# Single replacements in a minibinder against a Bacteroidota cell division protein

The site on this cell division protein from Bacteroidota poses a mixed chemical problem. Its β-strands display hydrophobic side chains among histidines and threonines, while nearby helices carry charges of both signs. A binder has to cover the nonpolar surface and still offer partners to any polar groups it removes from water.

Target sequence: MSSIHLTTFIKAPADRVFNLCRNSTVFKKALEGRNETLTASASDILVKPGDTMTLSAKHLGKTRAVTLRVTEMENQQKFVEEQVKGDLKSFRHEHHFMQVENGTIVIDLVEMEEPRDAIGGMLGKFFLRKYFEKILSKRNELVRQYAESDKWRAVMG

Starting minibinder, 65 residues: MIRSLLVELEDGRTLRVPFDDNQPPNLRFVVTEEDGYRIQRVYRVDEDGNRSEEPIATKRFKLRR

The two are predicted to dock like this:
């Protein structure tokens, strides 16, 4: 079992930050220049309960993918994604939002269990945790750039 | 750029908390664990470095272990 607890401060209202974090276009942009792609099932750019997203990566000629479904959502407070298809034994990502007077505190809680056939044990857990931490940090940096400027208007329609 | 800091919990465990160069100096985070919950509290810090008596925001997370 690997876990992540990341806290990020963004100088923007919780409504804007919450919606940017559930914006599939913003997440796709966070993956530009990386070896991952994101495919969303949503009819809307903003994911909602029941929607899925598939994160795909190509490594050594093989494509590995995880499909996450949004399983819980409390507007401007929280949403949760869980693996419904993929190579991990389990994956749960909780996004939490706290409005404070000068911005929003974003808390990412990730719990994951590597596949039974994973090689390396503790080393494999370290790399998997580091991998997802990098993706989350990139997502949060882009959300900050959009939220703290006028750019959010371009992706929210 | 987002960086991580280690935050020591009251029971001696550490927790990684991401910060960047723009982290507001007027906020302090305190994380505790109680009765199967992890609790993150946010306090205001004044010009002299004194933390407010009451948190300005609190969030509770159920521990699933």
């Amino acid at each position: 079992m690997s876990s992540i607890h990341l806290t990020t401060f963004i100088k923007a209202p919780a409504d804007r930050v919450f919606n940017l974090c559930r914006n599939s276009t913003v997440f796709k942009k966070a993956l530009e220049g990386r070896n991952e792609t994101l495919t969303a099932s949503a009819s809307d750019i903003l994911v909602k309960p029941g929607d899925t997203m598939t994160l795909s990566a190509k490594h050594l000629g093989k494509t590995r993918a995880v499909t996450l479904r949004v399983t819980e959502m409390e507007n401007q407070q929280k949403f949760v994604e869980e693996q419904v298809k993929g190579d991990l034994k389990s994956f749960r990502h909780e996004h939490h939002f706290m409005q404070v007077e000068n911005g929003t505190i974003v808390i990412d809680l990730v719990e994951m269990e590597e596949p039974r056939d994973a090689i390396g044990g503790m080393l494999g857990k370290f790399f998997l945790r580091k991998y997802f931490e990098k993706i989350l940090s990139k997502r949060n940096e882009l959300v900050r750039q959009y939220a703290e400027s006028d750019k959010w208007r371009a992706v929210m329609g | 750029m987002i960086r991580s800091l280690l935050v020591e919990l009251e029971d001696g465990r550490t927790l990684r908390v991401p910060f960047d160069d723009n982290q507001p100096p007027n906020l302090r985070f305190v994380v505790t664990e109680e009765d199967g919950y992890r609790i993150q509290r946010v306090y205001r810090v004044d010009e002299d470095g004194n933390r407010s008596e009451e948190p300005i925001a609190t969030k509770r997370f159920k521990l699933r272990r």

All structures and outcomes were computed, and none was verified by experiment. Each mutant carried one replacement and was compared with its parent, the best design up to that point.

## 1. L27Y

Binder L27, in strand 3, rested against target F9. In terms of predicted binding, L27Y was neither a gain nor a loss, and the parent was retained. The tyrosine kept the contact with target F9, reached V100 and N102, and hydrogen-bonded to N102. These additions may only have repaid the cost of taking polar groups out of water.

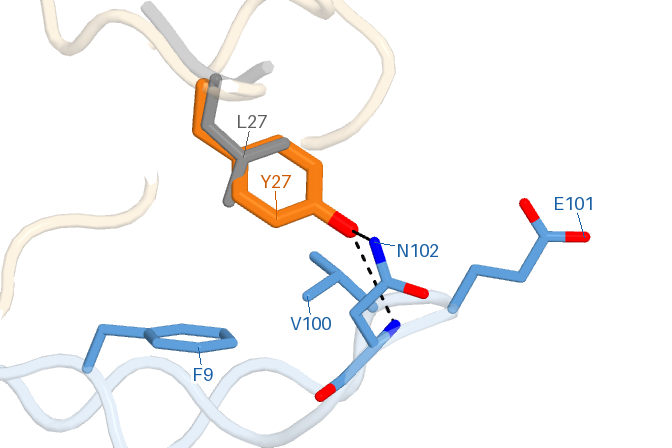
L27Y near target F9, V100, E101 and N102, with the old side chain in gray, the new one in orange and target residues in blue. Dashes in these pictures mark polar contacts in a single prediction; the description keeps to bonds found in a majority of the models.

## 2. N22R

The binder loop residue N22 only grazed target K11. In the N22R mutant, modeled recognition of the target was intact but no better, so the parent stayed. The arginine formed a salt bridge with target E148 while lying against the positively charged target R144. Attraction and repulsion may have roughly canceled.

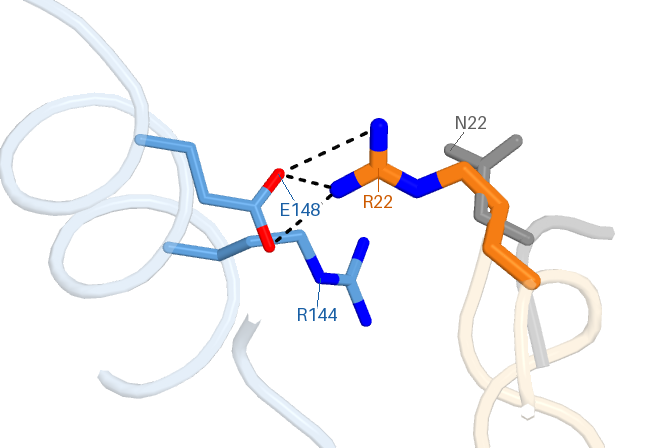
N22R beside target R144 and E148.

## 3. F61V

In strand 5, binder F61 lay against target H5, H96, I107 and L109. The F61V form was predicted to perform worse than the parent and was dropped. It could not be placed reliably on the target, leaving its contacts unknown. Valine was probably too small to cover the surface that the ring had occupied.

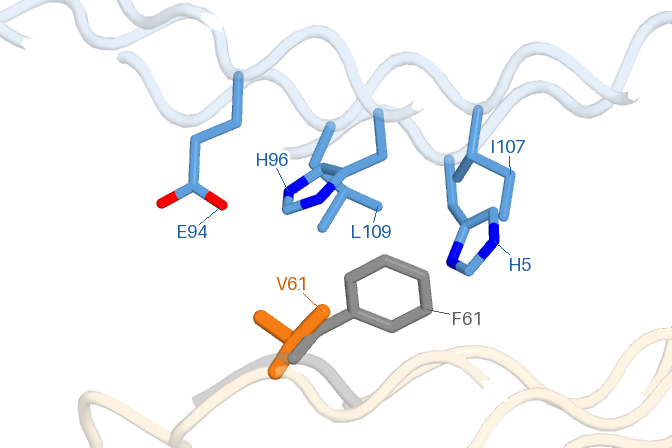
F61V overlaid on the parent's pose, with target H5, H96, I107 and L109.

## 4. I56F

Binder I56, also in strand 5, had no consistent contact with the target. When modeled, I56F appeared to impair binding, and it was not kept. No dependable bound arrangement emerged, so contacts did not explain the loss. The larger ring may have disturbed the binder's own packing.

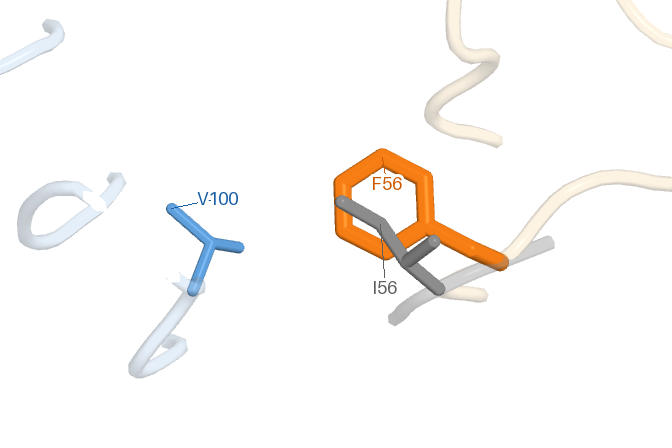
I56F with target V100.

## 5. L15T

Binder L15, in strand 2, touched target H5. With L15T in place, the target was predicted to be engaged about as well as by the parent, which was retained. The threonine made no persistent contact with the target, suggesting that the leucine's contact had contributed little.

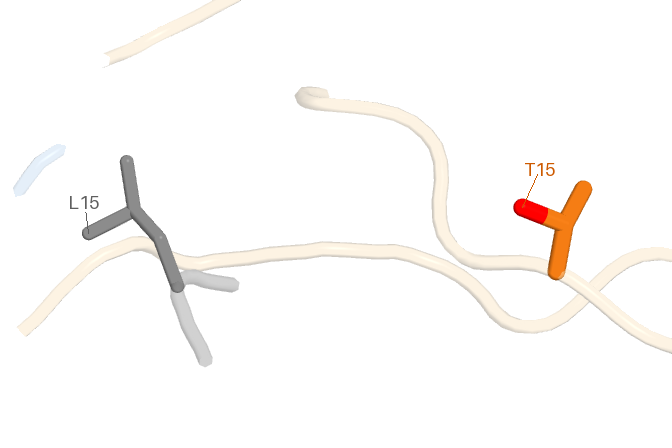
L15T with the parent overlaid on the mutant's pose and no target residue close enough to be drawn.

## 6. P18D

Further along strand 2, binder P18 sat against target L6 and T7. For predicted binding, P18D was a large improvement, and this mutant became the parent.

The backbone of D18 hydrogen-bonded to the backbone of target H5 and T7. The residue still touched target L6 and formed a salt bridge with R129, although it lay near the like-charged E133. Binder R16, V17 and F19 gained contacts with target R129, H5 and T7, respectively, while binder L15 left target H5. Proline lacks a backbone NH and fits poorly into paired strands, so its removal probably let strand 2 pair with the target strand. The new charge may have been secondary.

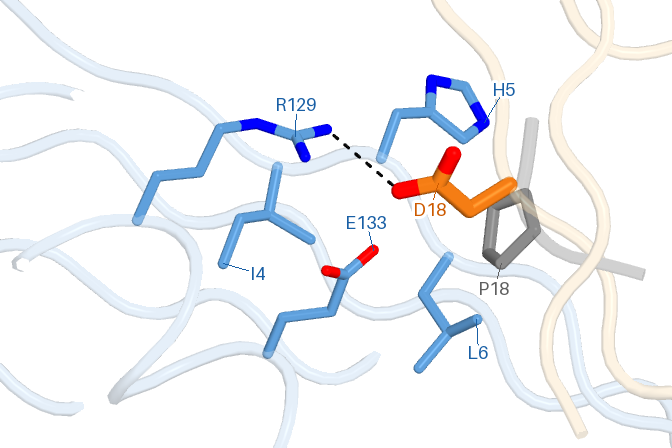
P18D with the parent overlaid on the mutant's pose, showing target H5, L6, R129 and E133.

## 7. Q23L

The binder loop residue Q23 was hydrogen-bonded to the backbone of target T7. In the Q23L mutant, predicted recognition was better, and the replacement was carried forward with P18D. The leucine gave up that bond and settled against target F9, which binder P24 and L27 also touched. Enclosing the aromatic ring was probably worth more than a hydrogen bond for which water could compete.

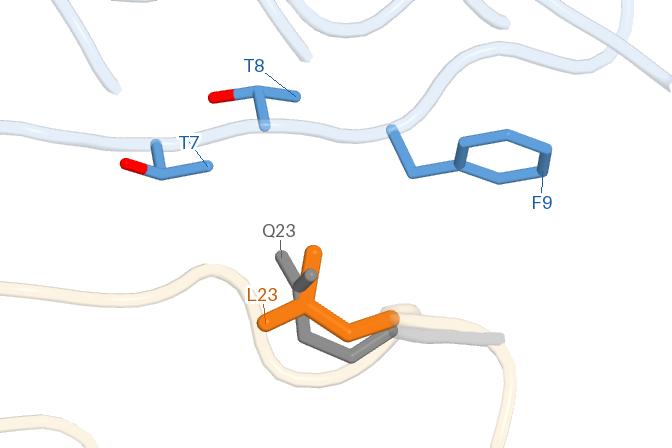
Q23L beside target T7, T8 and F9.

## 8. F61V

In the P18D/Q23L parent, F61 of binder strand 5 contacted target H96, I107 and L109. On this background, the F61V form performed worse than the parent in the predictions and was set aside. The valine reached target H96 and L109 but not I107. Binder K59 picked up contact with target I107 and a hydrogen bond to the backbone of F97, which apparently did not make up for the missing ring.

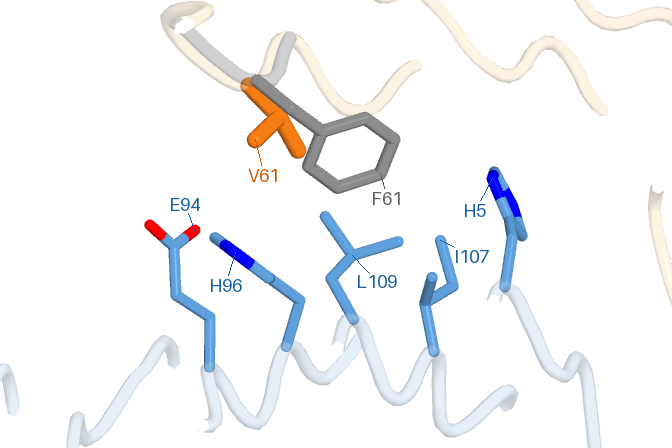
F61V among target H5, H96, I107 and L109.

## 9. R44H

Binder R44, in strand 4, formed a salt bridge with target E101. Modeling R44H left binding apparently unaffected, and the parent stood. The histidine had no lasting target contact, while binder I2 gained one with target E133. The salt bridge was probably worth little, as is common for ion pairs open to water.

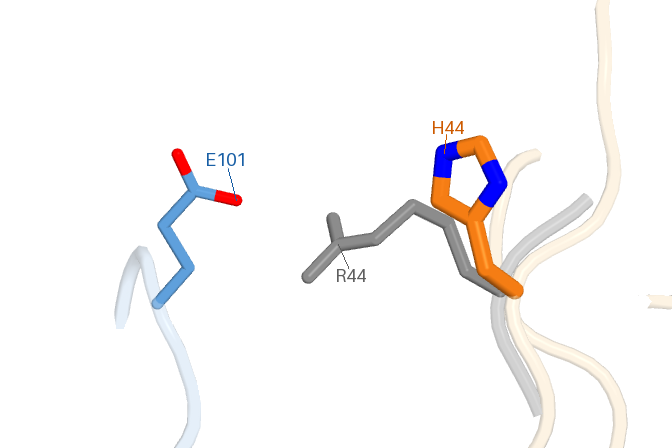
R44H with target E101.

## 10. P24F

The binder loop residue P24 leaned on target F9. With P24F in place, predicted engagement was far worse than for the parent, and the mutant was discarded. The phenylalanine touched target F9 and N102, but binder R16 and D18 both lost their interactions with target R129, and binder V42 lost target M98. Exchanging a compact, rigid proline for a bulky residue may have reshaped the loop and shifted other parts of the interface.

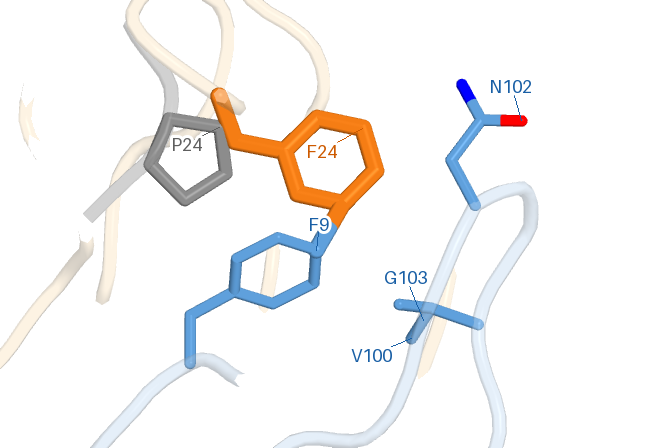
P24F near target F9, V100, N102 and G103.

## 11. Q40F

Binder Q40, in strand 4, hydrogen-bonded to target H5 and T7 and touched I107. In terms of computed binding, Q40F was a large step backward and was not adopted. The ring contacted target T7, M98, I105 and I107, but the hydrogen bonds were gone. Binder F29, R38 and V42 also lost their packing against target T7, H5 and M98, respectively. The phenylalanine probably left polar target groups without a partner while crowding its own neighbors.

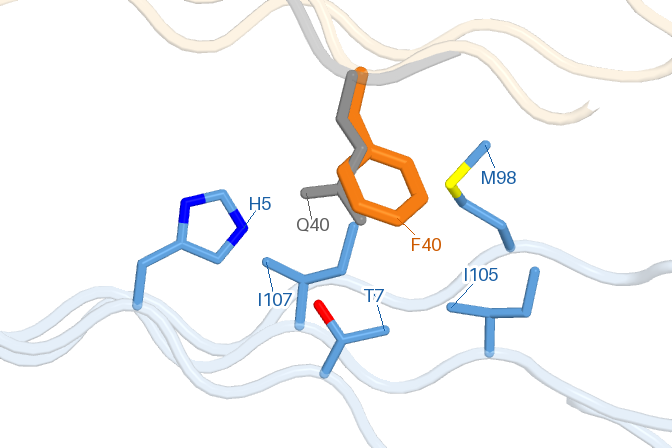
Q40F among target H5, T7, M98, I105 and I107.

## 12. D20T

The binder loop residue D20 paired its backbone with that of target T7, touched T8 and formed a salt bridge with R144. In the D20T mutant, predicted recognition was essentially unchanged, and the parent was kept. The threonine preserved the backbone bond and the contact with target T8 but lost the salt bridge. Peripheral contacts shifted, including a new hydrogen bond from binder K59 to target Q77. The backbone seemed to matter more here than the charge.

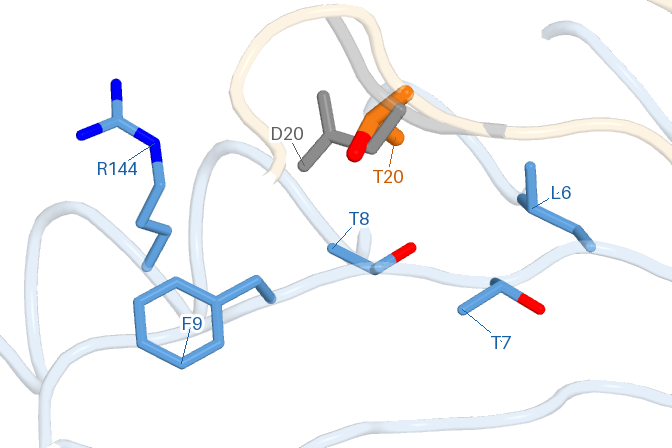
D20T beside target T7, T8 and R144.

## 13. F61Q

The ring of binder F61 spanned target H96, I107 and L109 from strand 5. Against the target, the F61Q form was computed to perform far worse than the parent and was rejected. Like valine, glutamine retained target H96 and L109 and lost I107. Its greater penalty may reflect the added cost of placing a polar amide on a largely nonpolar patch.

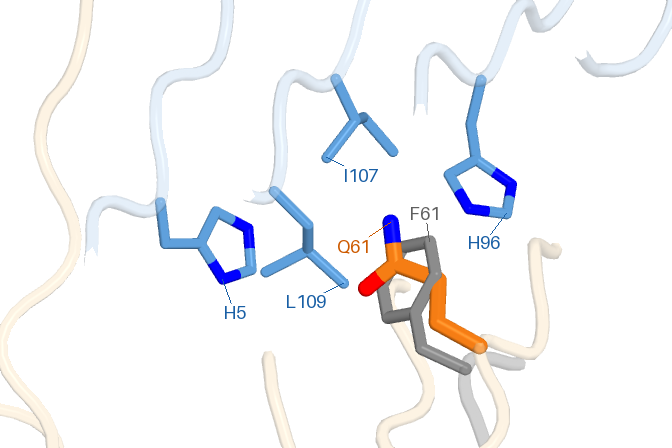
F61Q among target H5, H96, I107 and L109.

## 14. K59I

Binder K59, in strand 5, lay along target H96 and M98 and hydrogen-bonded to the backbone of Q77. In the model, K59I appeared to weaken binding, so the lysine stayed. The isoleucine touched target M98 and I107 but neither H96 nor Q77, and binder V42 lost target M98. A short, β-branched side chain probably lacked the reach needed here.

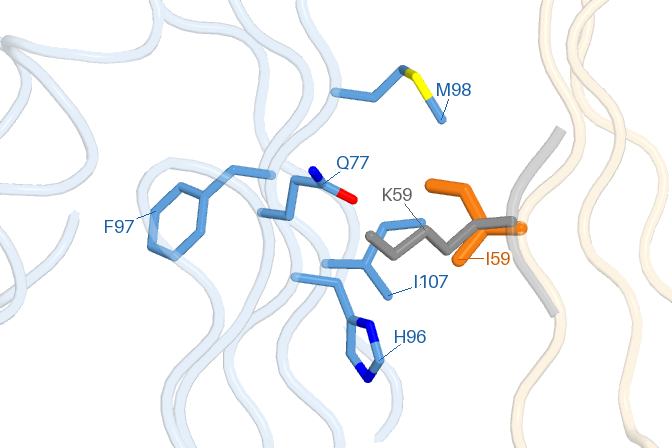
K59I near target Q77, H96, M98 and I107.

## 15. R64Y

The binder loop residue R64 lay against target R92, bringing like charges together. With R64Y in place, the target was expected to be engaged as well as by the parent, which was retained. The tyrosine kept the contact with target R92 and added a hydrogen bond to it. This close to the chain end, mobility and solvent may have muted both the old repulsion and the new bond.

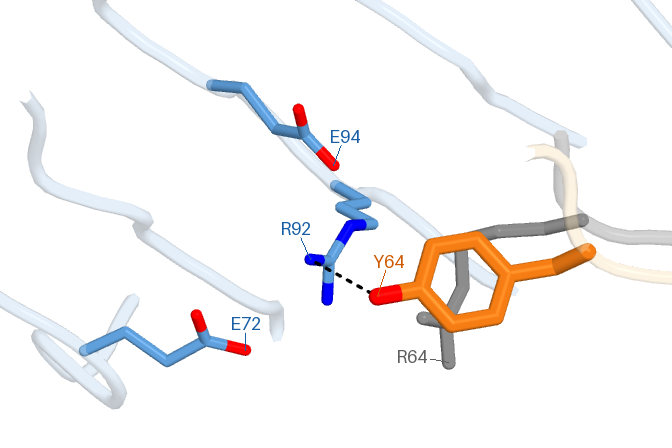
R64Y with target E72, R92 and E94.

## 16. K59M

In the parent, binder K59 still extended from strand 5 across target H96 and M98 to the backbone of Q77. For predicted binding, K59M was neither an advance nor a setback, and it was not carried forward. The methionine contacted target H96, M98 and I107. As with isoleucine, the bond to target Q77 disappeared, as did the contact of binder V42 with target M98. The difference between the two mutants suggested that a long, flexible chain reaching target H96 mattered more than the charge.

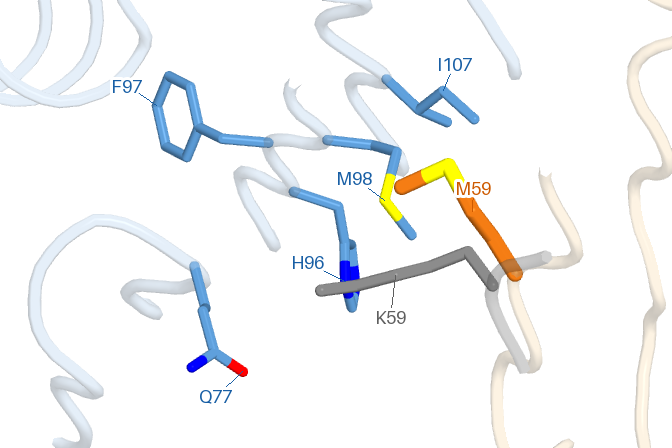
K59M near target Q77, H96, M98 and I107.

## 17. F61N

Binder F61 covered target H96, I107 and L109 in the parent. In the F61N mutant, modeled recognition was far poorer, and the phenylalanine was kept. The mutant's placement was too uncertain for contacts to be assigned. Being both short and polar, asparagine plausibly combined the drawbacks of valine and glutamine.

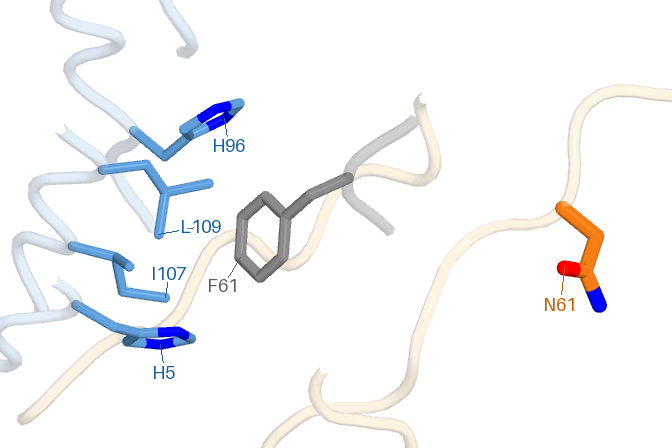
F61N overlaid on the parent's pose, with target H5, H96, I107 and L109.

## 18. D18T

Binder D18, in strand 2, paired with the backbone of target H5 and T7, touched L6 and formed a salt bridge with R129 close to E133. The D18T form was predicted to perform on a par with the parent, which stayed. The threonine kept the backbone bonds and the contact with target L6, and exchanged the salt bridge for a hydrogen bond to target E133. This supported the inference that P18D had helped mainly by making the backbone available for pairing.

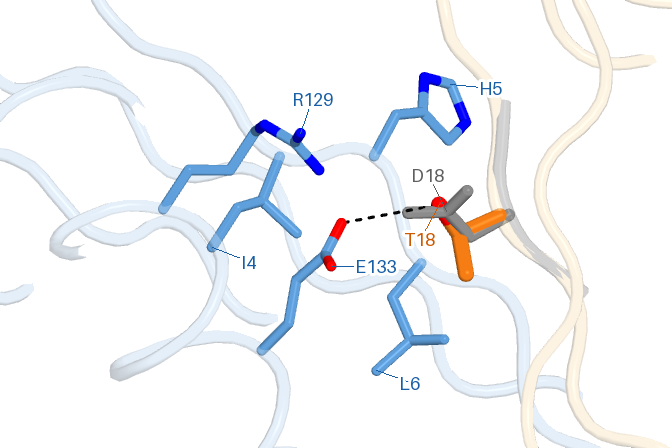
D18T beside target H5, L6, R129 and E133.

## 19. F19D

Binder F19, in strand 2, rested on target T7. With F19D in place, computed engagement was far worse than for the parent, and the mutant was dropped. The aspartate made no stable target contact. Binder D18 lost its backbone bond to target H5, and both it and binder R16 lost their interactions with target R129. A charge in place of the ring probably removed packing that held strand 2 against the target.

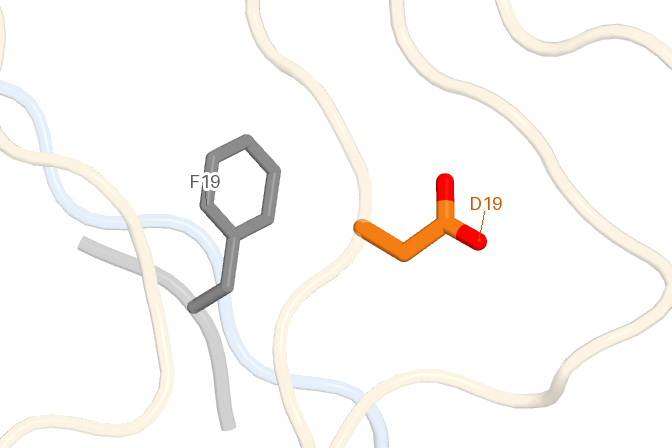
F19D with the parent overlaid on the mutant's pose and no target residue close enough to be drawn.

## The final design and what the predictions favored

The best design was P18D/Q23L, which was predicted to bind far better than the starting minibinder, with a confidently modeled interface.

Final sequence: MIRSLLVELEDGRTLRVDFDDNLPPNLRFVVTEEDGYRIQRVYRVDEDGNRSEEPIATKRFKLRR

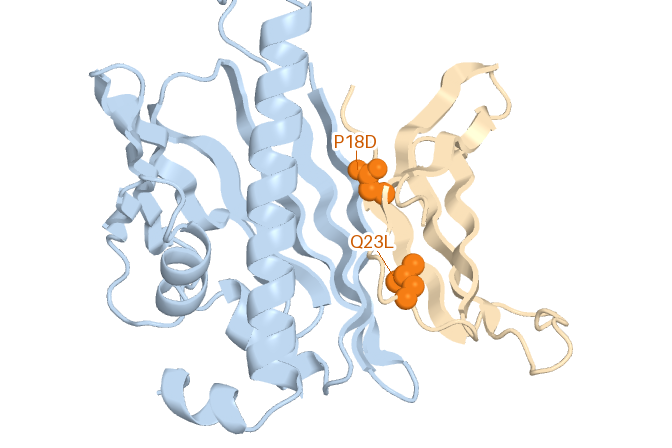
The final complex, with the target in pale blue, the binder in pale orange and the side chains introduced by P18D/Q23L as orange spheres.

The predictions favored a binder whose backbone at positions 18 and 20 paired with the target strand from H5 to T7. Aspartate and threonine served equally at either position, whereas proline at 18 was strongly disfavored. Binder F19 appeared to support this pairing, and binder Q40 supplied side-chain hydrogen bonds to the same target residues.

Around that polar center, the predictions favored well-fitted nonpolar contacts. Target F9 was best covered by leucine at binder position 23, with proline retained at 24 and leucine or tyrosine at 27. The target patch of H96, I107 and L109 preferred a large aromatic ring at binder position 61, and target H96 and M98 suited a long, flexible lysine or methionine at 59.

The replacements to avoid, by these predictions, were smaller or polar residues at binder position 61, a bulky ring at 24, 40 or 56, isoleucine at 59 and aspartate at 19. Adjusting charge pairs at 20, 22, 44 and 64 made little difference, suggesting that backbone pairing and side-chain fit counted for more at this site than individual salt bridges.